The target, a bacterial steroid delta-isomerase, had the sequence: MPTHDQMVAAVHGYVNAFANNDPAAVAALFAPDATVEDPIGSPQHKGHDAILAFYTESMKTGAKLTLEGPIRTAGDYAAFAFSVSLAFKDTARIDVIDTFRFNEDGKVVEMRAYFGPNNMQGM

The starting design, a 91-residue minibinder, had the sequence: MRYDFDEEIEEEMEKYLEKYGGAYANTMLLFLAKHSDTVENGSEEELKEVLKEYSEEELLAIILMSEELVNQGENKEAFEKVIKVAKEILR

The two are predicted to dock like this:
């Protein structure tokens, strides 16, 4: 069972990877057969190569993440809210909630991001 | 069919949503990251040259997201131009 502190560290690792433009650091948080659904309702990215490719493309927007409020944990899940700034438009803001589910080794096996058009402003 | 061209685009957008869910936001964000200046400041001809490079599925996603942003009052003139030109390419 992952600890609260392990899950919080993974969330900070995720945020820091965007700050550093480091998609490999994001991919390293995930188990080999993990899934990313971002945003919810989109096709899942499954496995290391697909997840790395997704975050490599995502970071071309210049996205930077700012945590909003506390990181929540329950069982093997973490949930956290954040805002996104985008390099191409300094007025732009996206408000997102992510969830991570972890395996026994503290790797993310499932990531889901919750946002839609109504969460995007300044575009 | 010319008579229902916009209706045909709406049907294709519904199929896109059923198949791909919310992925249209990501396509739009990458489009804007690369071409935001043309969207804001370009002519319709300049925008058309850019949008011709996109697949049918990508254009549908760009239209879907642009319509949502227009409905929210975000940058209405620029995104209405994107919608117009993208639909012309799909015809």
């Amino acid at each position: 069972m992952p600890t609260h502190d392990q899950m919080v560290a993974a969330v900070h690792g995720y945020v820091n990877a965007f700050a550093n433009n480091d998609p490999a650091a994001v991919a390293a948080l995930f188990a080999p057969d993990a899934t990313v659904e971002d945003p919810i309702g989109s096709p899942q990215h499954k496995g290391h190569d697909a997840i790395l490719a997704f975050y490599t493309e995502s970071m071309k927007t210049g996205a930077k993440l700012t945590l909003e409020g506390p990181i929540r944990t329950a069982g093997d899940y973490a949930a956290f809210a954040f805002s996104v700034s985008l390099a191409f438009k300094d007025t732009a803001r996206i408000d997102v909630i992510d969830t991570f589910r972890f395996n026994e080794d503290g790797k993310v096996v499932e990531m889901r991001a919750y946002f839609g058009p109504n969460n995007m402003q300044g575009m | 069919m010319r008579y229902d061209f916009d209706e045909e685009i709406e049907e294709e957008m519904e199929k896109y949503l059923e198949k791909y869910g919310g992925a249209y936001a990501n396509t739009m964000l990458l489009f804007l990251a690369k071409h935001s200046d043309t969207v804001e400041n370009g002519s319709e001809e300049e925008l058309k040259e850019v949008l011709k490079e996109y697949s049918e599925e990508e254009l549908l996603a760009i239209i879907l997201m642009s319509e949502e942003l227009v409905n929210q009052g975000e940058n209405k003139e620029a995104f209405e131009k994107v919608i117009k030109v993208a639909k012309e390419i799909l015809r």

The site consisted mostly of target loops: D38 to P43, a stretch around F88, and the C-terminal segment ending at M123. Binder helix 2 spanned these loops, with L29 against target I94 and M120, and L32, A33 and S36 around target F88. Binder helices 4 and 5 and the loop between them met the C-terminal segment. All structures and outcomes described here were computed rather than measured, and real binding may differ.

## Round 1: Y20V, N26I, E68T

Replacing three binder residues, Y20V, N26I and E68T, left predicted binding about the same. In helix 2, I26 traded a hydrogen bond to the target's D38 backbone for packing on P39. V20 only grazed target P43, while T68 still rested on target P117. Gains and losses may have balanced, and the starting sequence remained the working design.

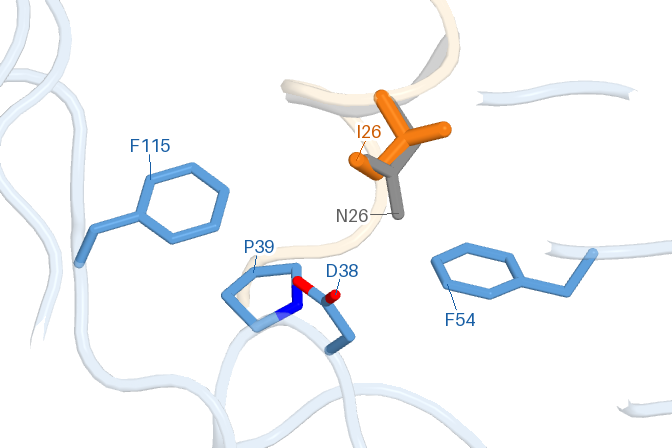
N26I beside target D38, P39, F54 and F115, with the old side chain gray, the new one orange and target residues blue. Throughout, dashed lines are the polar contacts of just the one model drawn; the text follows the consensus of the predictions, so the two can differ.

## Round 2: L32V, A33S, E74R

With L32V, A33S and E74R, the variant was a far poorer predicted binder. L32 and A33 had touched target F88, and loop residue E74 had hydrogen-bonded to the backbone of target G122 and M123. The new complex could not be modelled reliably, so the cause remained unclear.

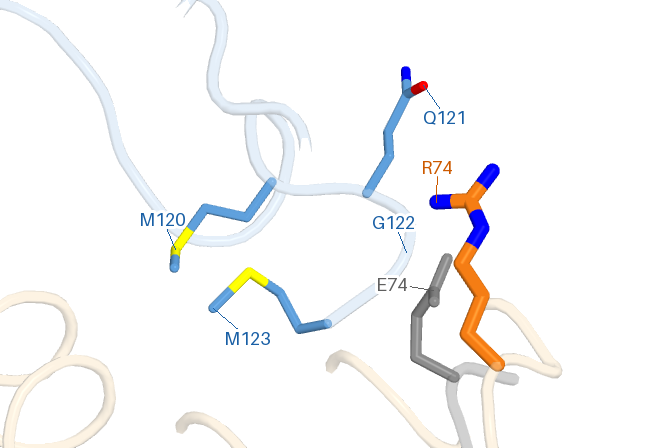
E74R beside target M120 to M123.

## Round 3: E74L

E74L alone was predicted to bind worse. Leucine kept the packing against target Q121, but its hydrocarbon side chain could not replace the hydrogen bonds to G122 and M123. This exposed target backbone apparently suited a polar partner.

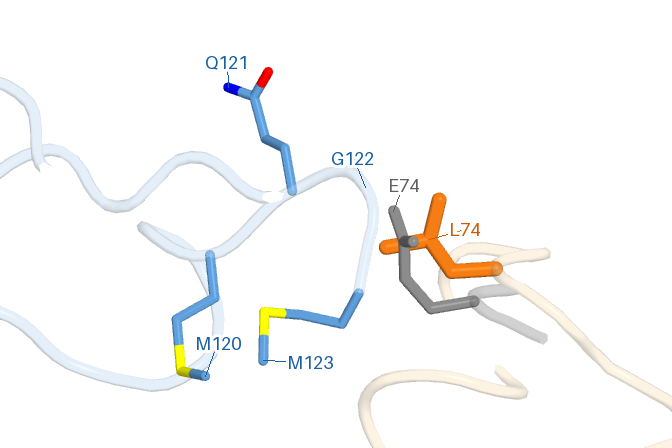
E74L with target M120, Q121, G122 and M123.

## Round 4: A23V, L69G, F79H

Together, A23V, L69G and F79H made a poorer predicted binder. V23 reached target G41 as well as S42. At target M123, however, G69 lost contact and H79 substituted a backbone hydrogen bond for packing. Other contacts shifted, with binder E74 losing its bond to target G122. Reduced nonpolar cover of M123, or a flexible glycine in helix 4, may have been responsible.

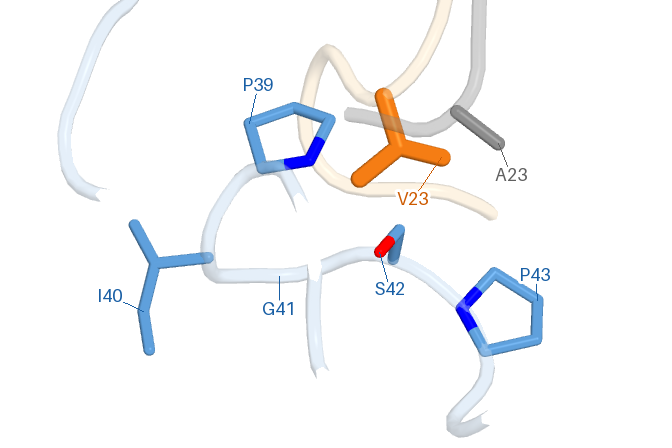
A23V beside target P39 to P43.

## Round 5: A33M

The single replacement A33M was predicted to bind far worse. The alanine's methyl group had fitted against target T61 and F88, whereas the methionine variant had no dependable placement. Since both side chains are nonpolar, lack of room was the likely explanation.

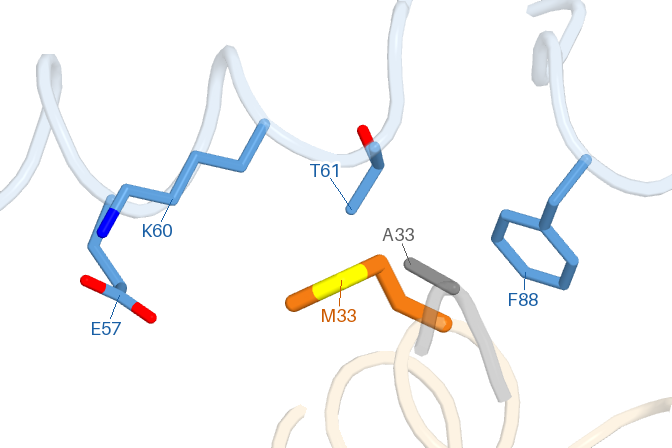
A33M among target E57, K60, T61 and F88.

## Round 6: G21Y, L32R, F79L

Predicted binding was essentially unchanged by G21Y, L32R and F79L. Loop residue Y21 gained packing on target G116 and P117. R32 still lay against target F88 and bonded to the M123 backbone, although it approached the like charge of K89. L79 lost contact with the target, as did binder Y20 and A23 at their packing sites. These effects may have cancelled, and the replacements were not kept.

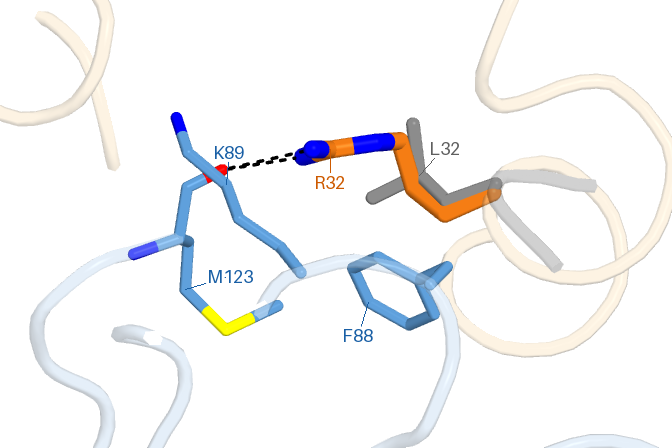
L32R near target F88, K89 and M123.

## Round 7: L30R, L32K, S36I

The helix 2 replacements L30R, L32K and S36I gave a much poorer predicted binder. L30 had lain against target E57, and the other two against target F88. No trustworthy arrangement emerged afterwards. Adding two charges to a largely nonpolar face was a plausible cause.

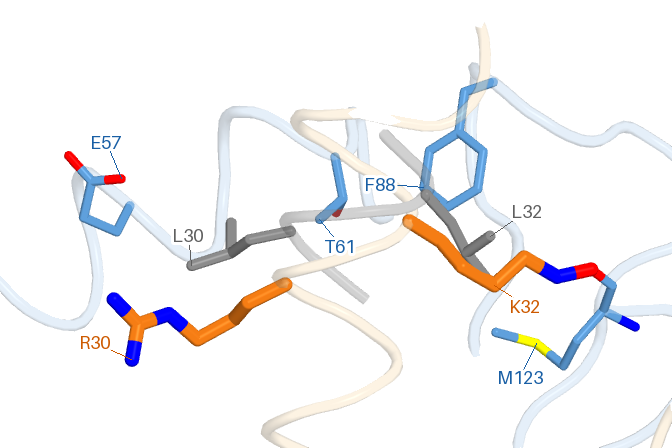
L32K and L30R with target E57, T61, F88 and M123.

## Round 8: L29P, Q72I, N75E

A variant carrying L29P, Q72I and N75E was predicted to bind far worse, and its position on the target was uncertain. Proline could have distorted helix 2 where L29 had met target I94 and M120, while isoleucine could not reproduce Q72's bond to the target's P117 backbone. N75 had only brushed the target.

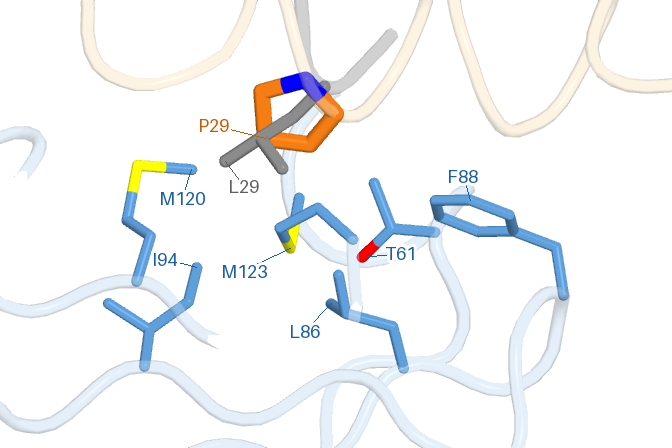
L29P among target T61, L86, F88, I94, M120 and M123.

## Round 9: A33W

A33W produced a far poorer predicted binder, with no reliable model of the complex. The broad indole ring probably could not fit where alanine had met target T61 and F88.

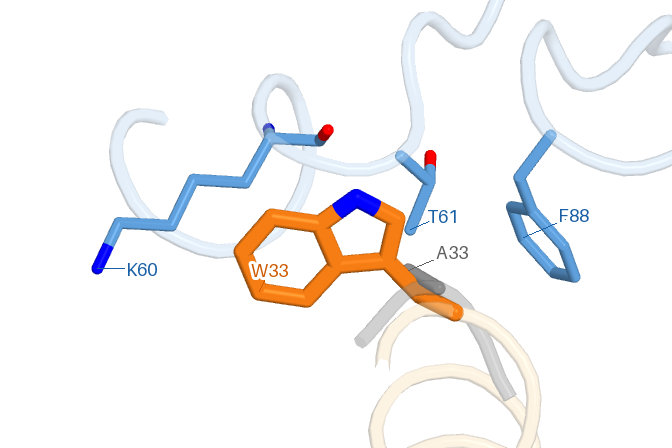
A33W beside target K60, T61 and F88.

## Round 10: A33R

With A33R, the design was predicted to bind much worse, and its new contacts could not be established. Arginine presumably brought both excess length and a charge into the tight space by target T61 and F88.

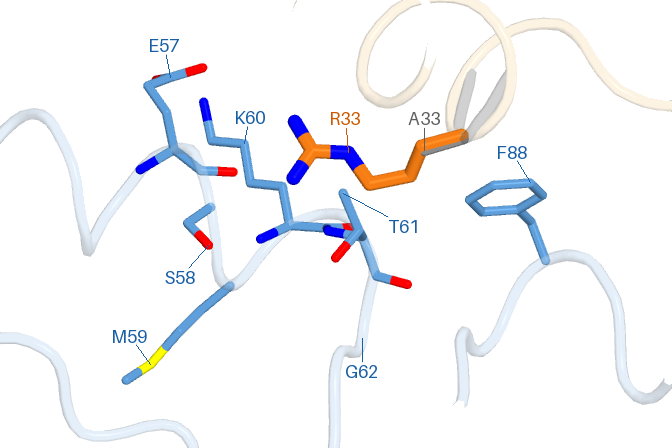
A33R, laid onto the earlier design's pose, with target E57 to G62 and F88.

## Round 11: F5L

With F5L, the design was predicted to bind much better, and this became the working design. Neither side chain at this position, in a loop near the binder's N terminus, made steady contact with the target. Elsewhere, binder A23 lost its packing on target S42. The contacts did not explain the gain.

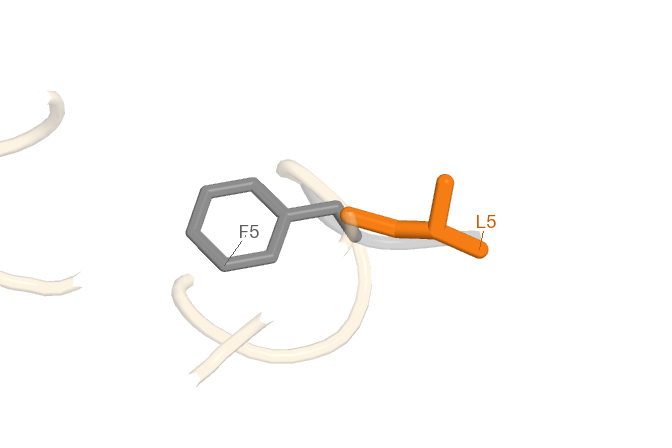
F5L, with no target residue close enough to be drawn.

## Round 12: Y24E, L32F, E74L

Adding Y24E, L32F and E74L to the new working design made it a far poorer predicted binder, without a credible bound arrangement. Y24 had rested on target P117 and L32 on target F88. E74L had already been unfavorable alone, and exchanging an aromatic ring for a charge beside the proline may have added to the cost.

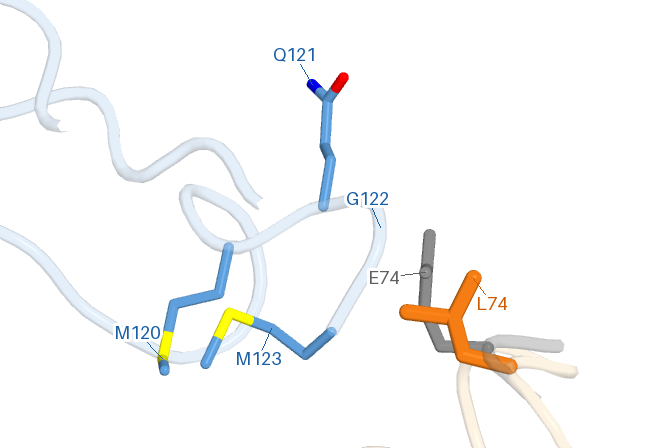
E74L next to target M120 to M123.

## Round 13: L29A, L69Y, Q72E

The combination of L29A, L69Y and Q72E was predicted to bind far worse, and the interface was left unresolved. Alanine may have been too short to reach target I94 and M120, and tyrosine too bulky beside M123. Glutamate also lacked the amide with which Q72 had bonded to the backbone of target P117 and N118.

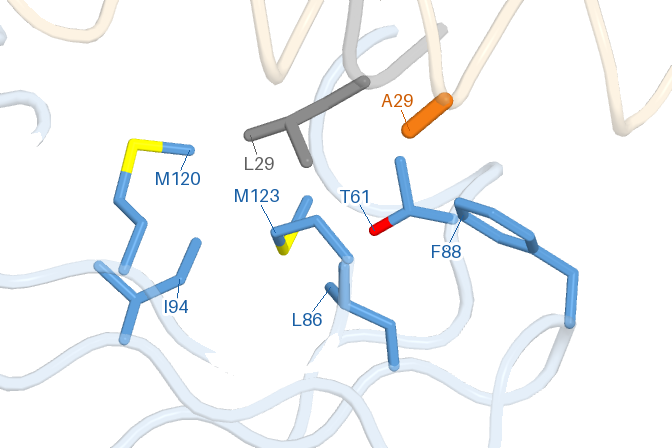
L29A among target T61, L86, F88, I94, M120 and M123.

## Round 14: A33F, M65Y, E68D

A33F, M65Y and E68D yielded a much poorer predicted binder that could not be placed with confidence. In helix 4, M65 and E68 had both touched target P117. Crowding at binder position 33 would fit the earlier single replacements, although it was not isolated here.

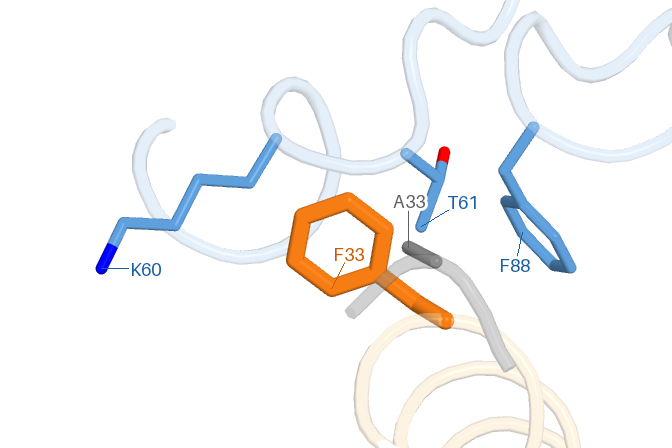
A33F beside target K60, T61 and F88.

## Round 15: G22N, S36I, E74Q

The variant with G22N, S36I and E74Q was predicted to bind better and became the working design. Where glycine had barely reached the target, N22 in helix 2 packed on target P39, hydrogen-bonded to the I40 backbone, and bonded through its own backbone to that of G41. I36 offered target F88 a larger nonpolar surface.

Q74 kept the bonds to target G122 and M123, added one to the M120 backbone and packed on M123. This was consistent with an amide's ability to donate as well as accept hydrogen bonds. Binder Q72 lost its packing on target N118. The improvement could not be assigned to any one replacement.

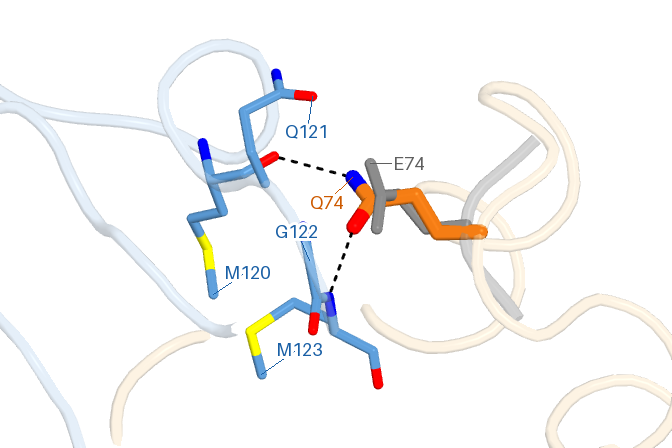
E74Q with target M120, Q121, G122 and M123.

## Round 16: F79L

On its own, F79L was predicted to bind about as well as the working design and was not retained. The smaller helix 5 side chain no longer reached target M123, but binder N75 packed there instead, perhaps compensating.

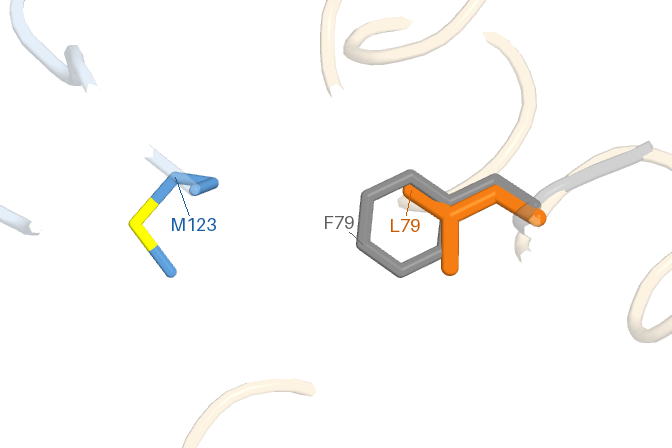
F79L near target M123.

## Round 17: N22Y, A33R, Q72E

Combining N22Y, A33R and Q72E gave a far poorer predicted binder. Y22 lost the hydrogen bonds to target I40 and G41, and E72 merely touched target N118 instead of bonding to it and P117. R33 left target T61 and F88 for A87 and the K60 backbone. Binder Y24 and L29 also lost target P117 and M120, respectively, suggesting that helix 2 had shifted.

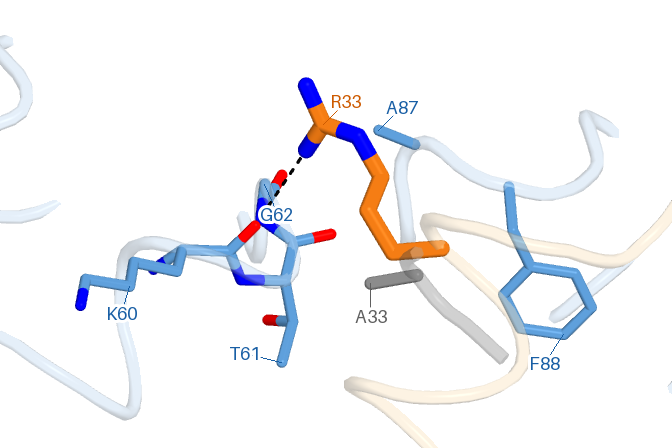
A33R among target K60, T61, G62, A87 and F88.

## The resulting design

The best design came from round 15. It carried F5L, G22N, S36I and E74Q and was predicted to bind far better than the start, with a confidently modelled interface.

Its sequence was: MRYDLDEEIEEEMEKYLEKYGNAYANTMLLFLAKHIDTVENGSEEELKEVLKEYSEEELLAIILMSEELVNQGQNKEAFEKVIKVAKEILR

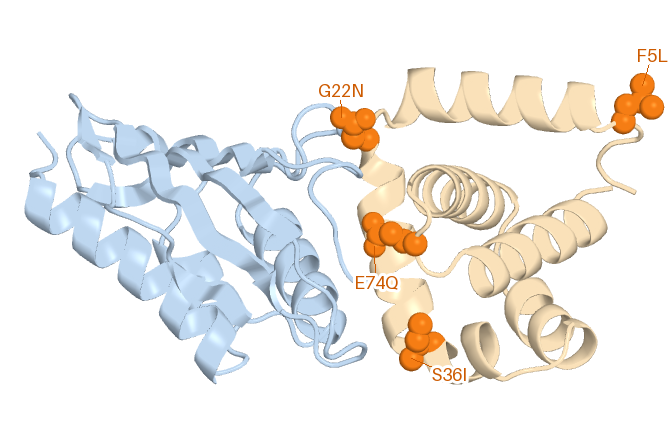
The whole final complex, with the target pale blue, the binder pale orange and side chains that differ from the start as orange spheres.

The predictions favored a nonpolar face on binder helix 2, with leucine at 29 against target I94 and M120, and L32, A33 and I36 around target F88. Alanine at 33 was the clearest preference, since methionine, tryptophan and arginine were each strongly disfavored alone. Binder Y24, M65 and L69 covered target P117, M120 and M123, although they were only varied in combinations.

Around this core, the favored design presented amide side chains to exposed target backbone, through N22, Q72 and Q74. Leucine at binder position 5 was strongly preferred to phenylalanine for reasons the interface did not reveal. Position 79 tolerated leucine, and positions 20, 26 and 68 tolerated a joint change. The predictions argued against bulk at 33 and a nonpolar residue at 74 and, less directly, against proline or alanine at 29 and loss of the amide at 72.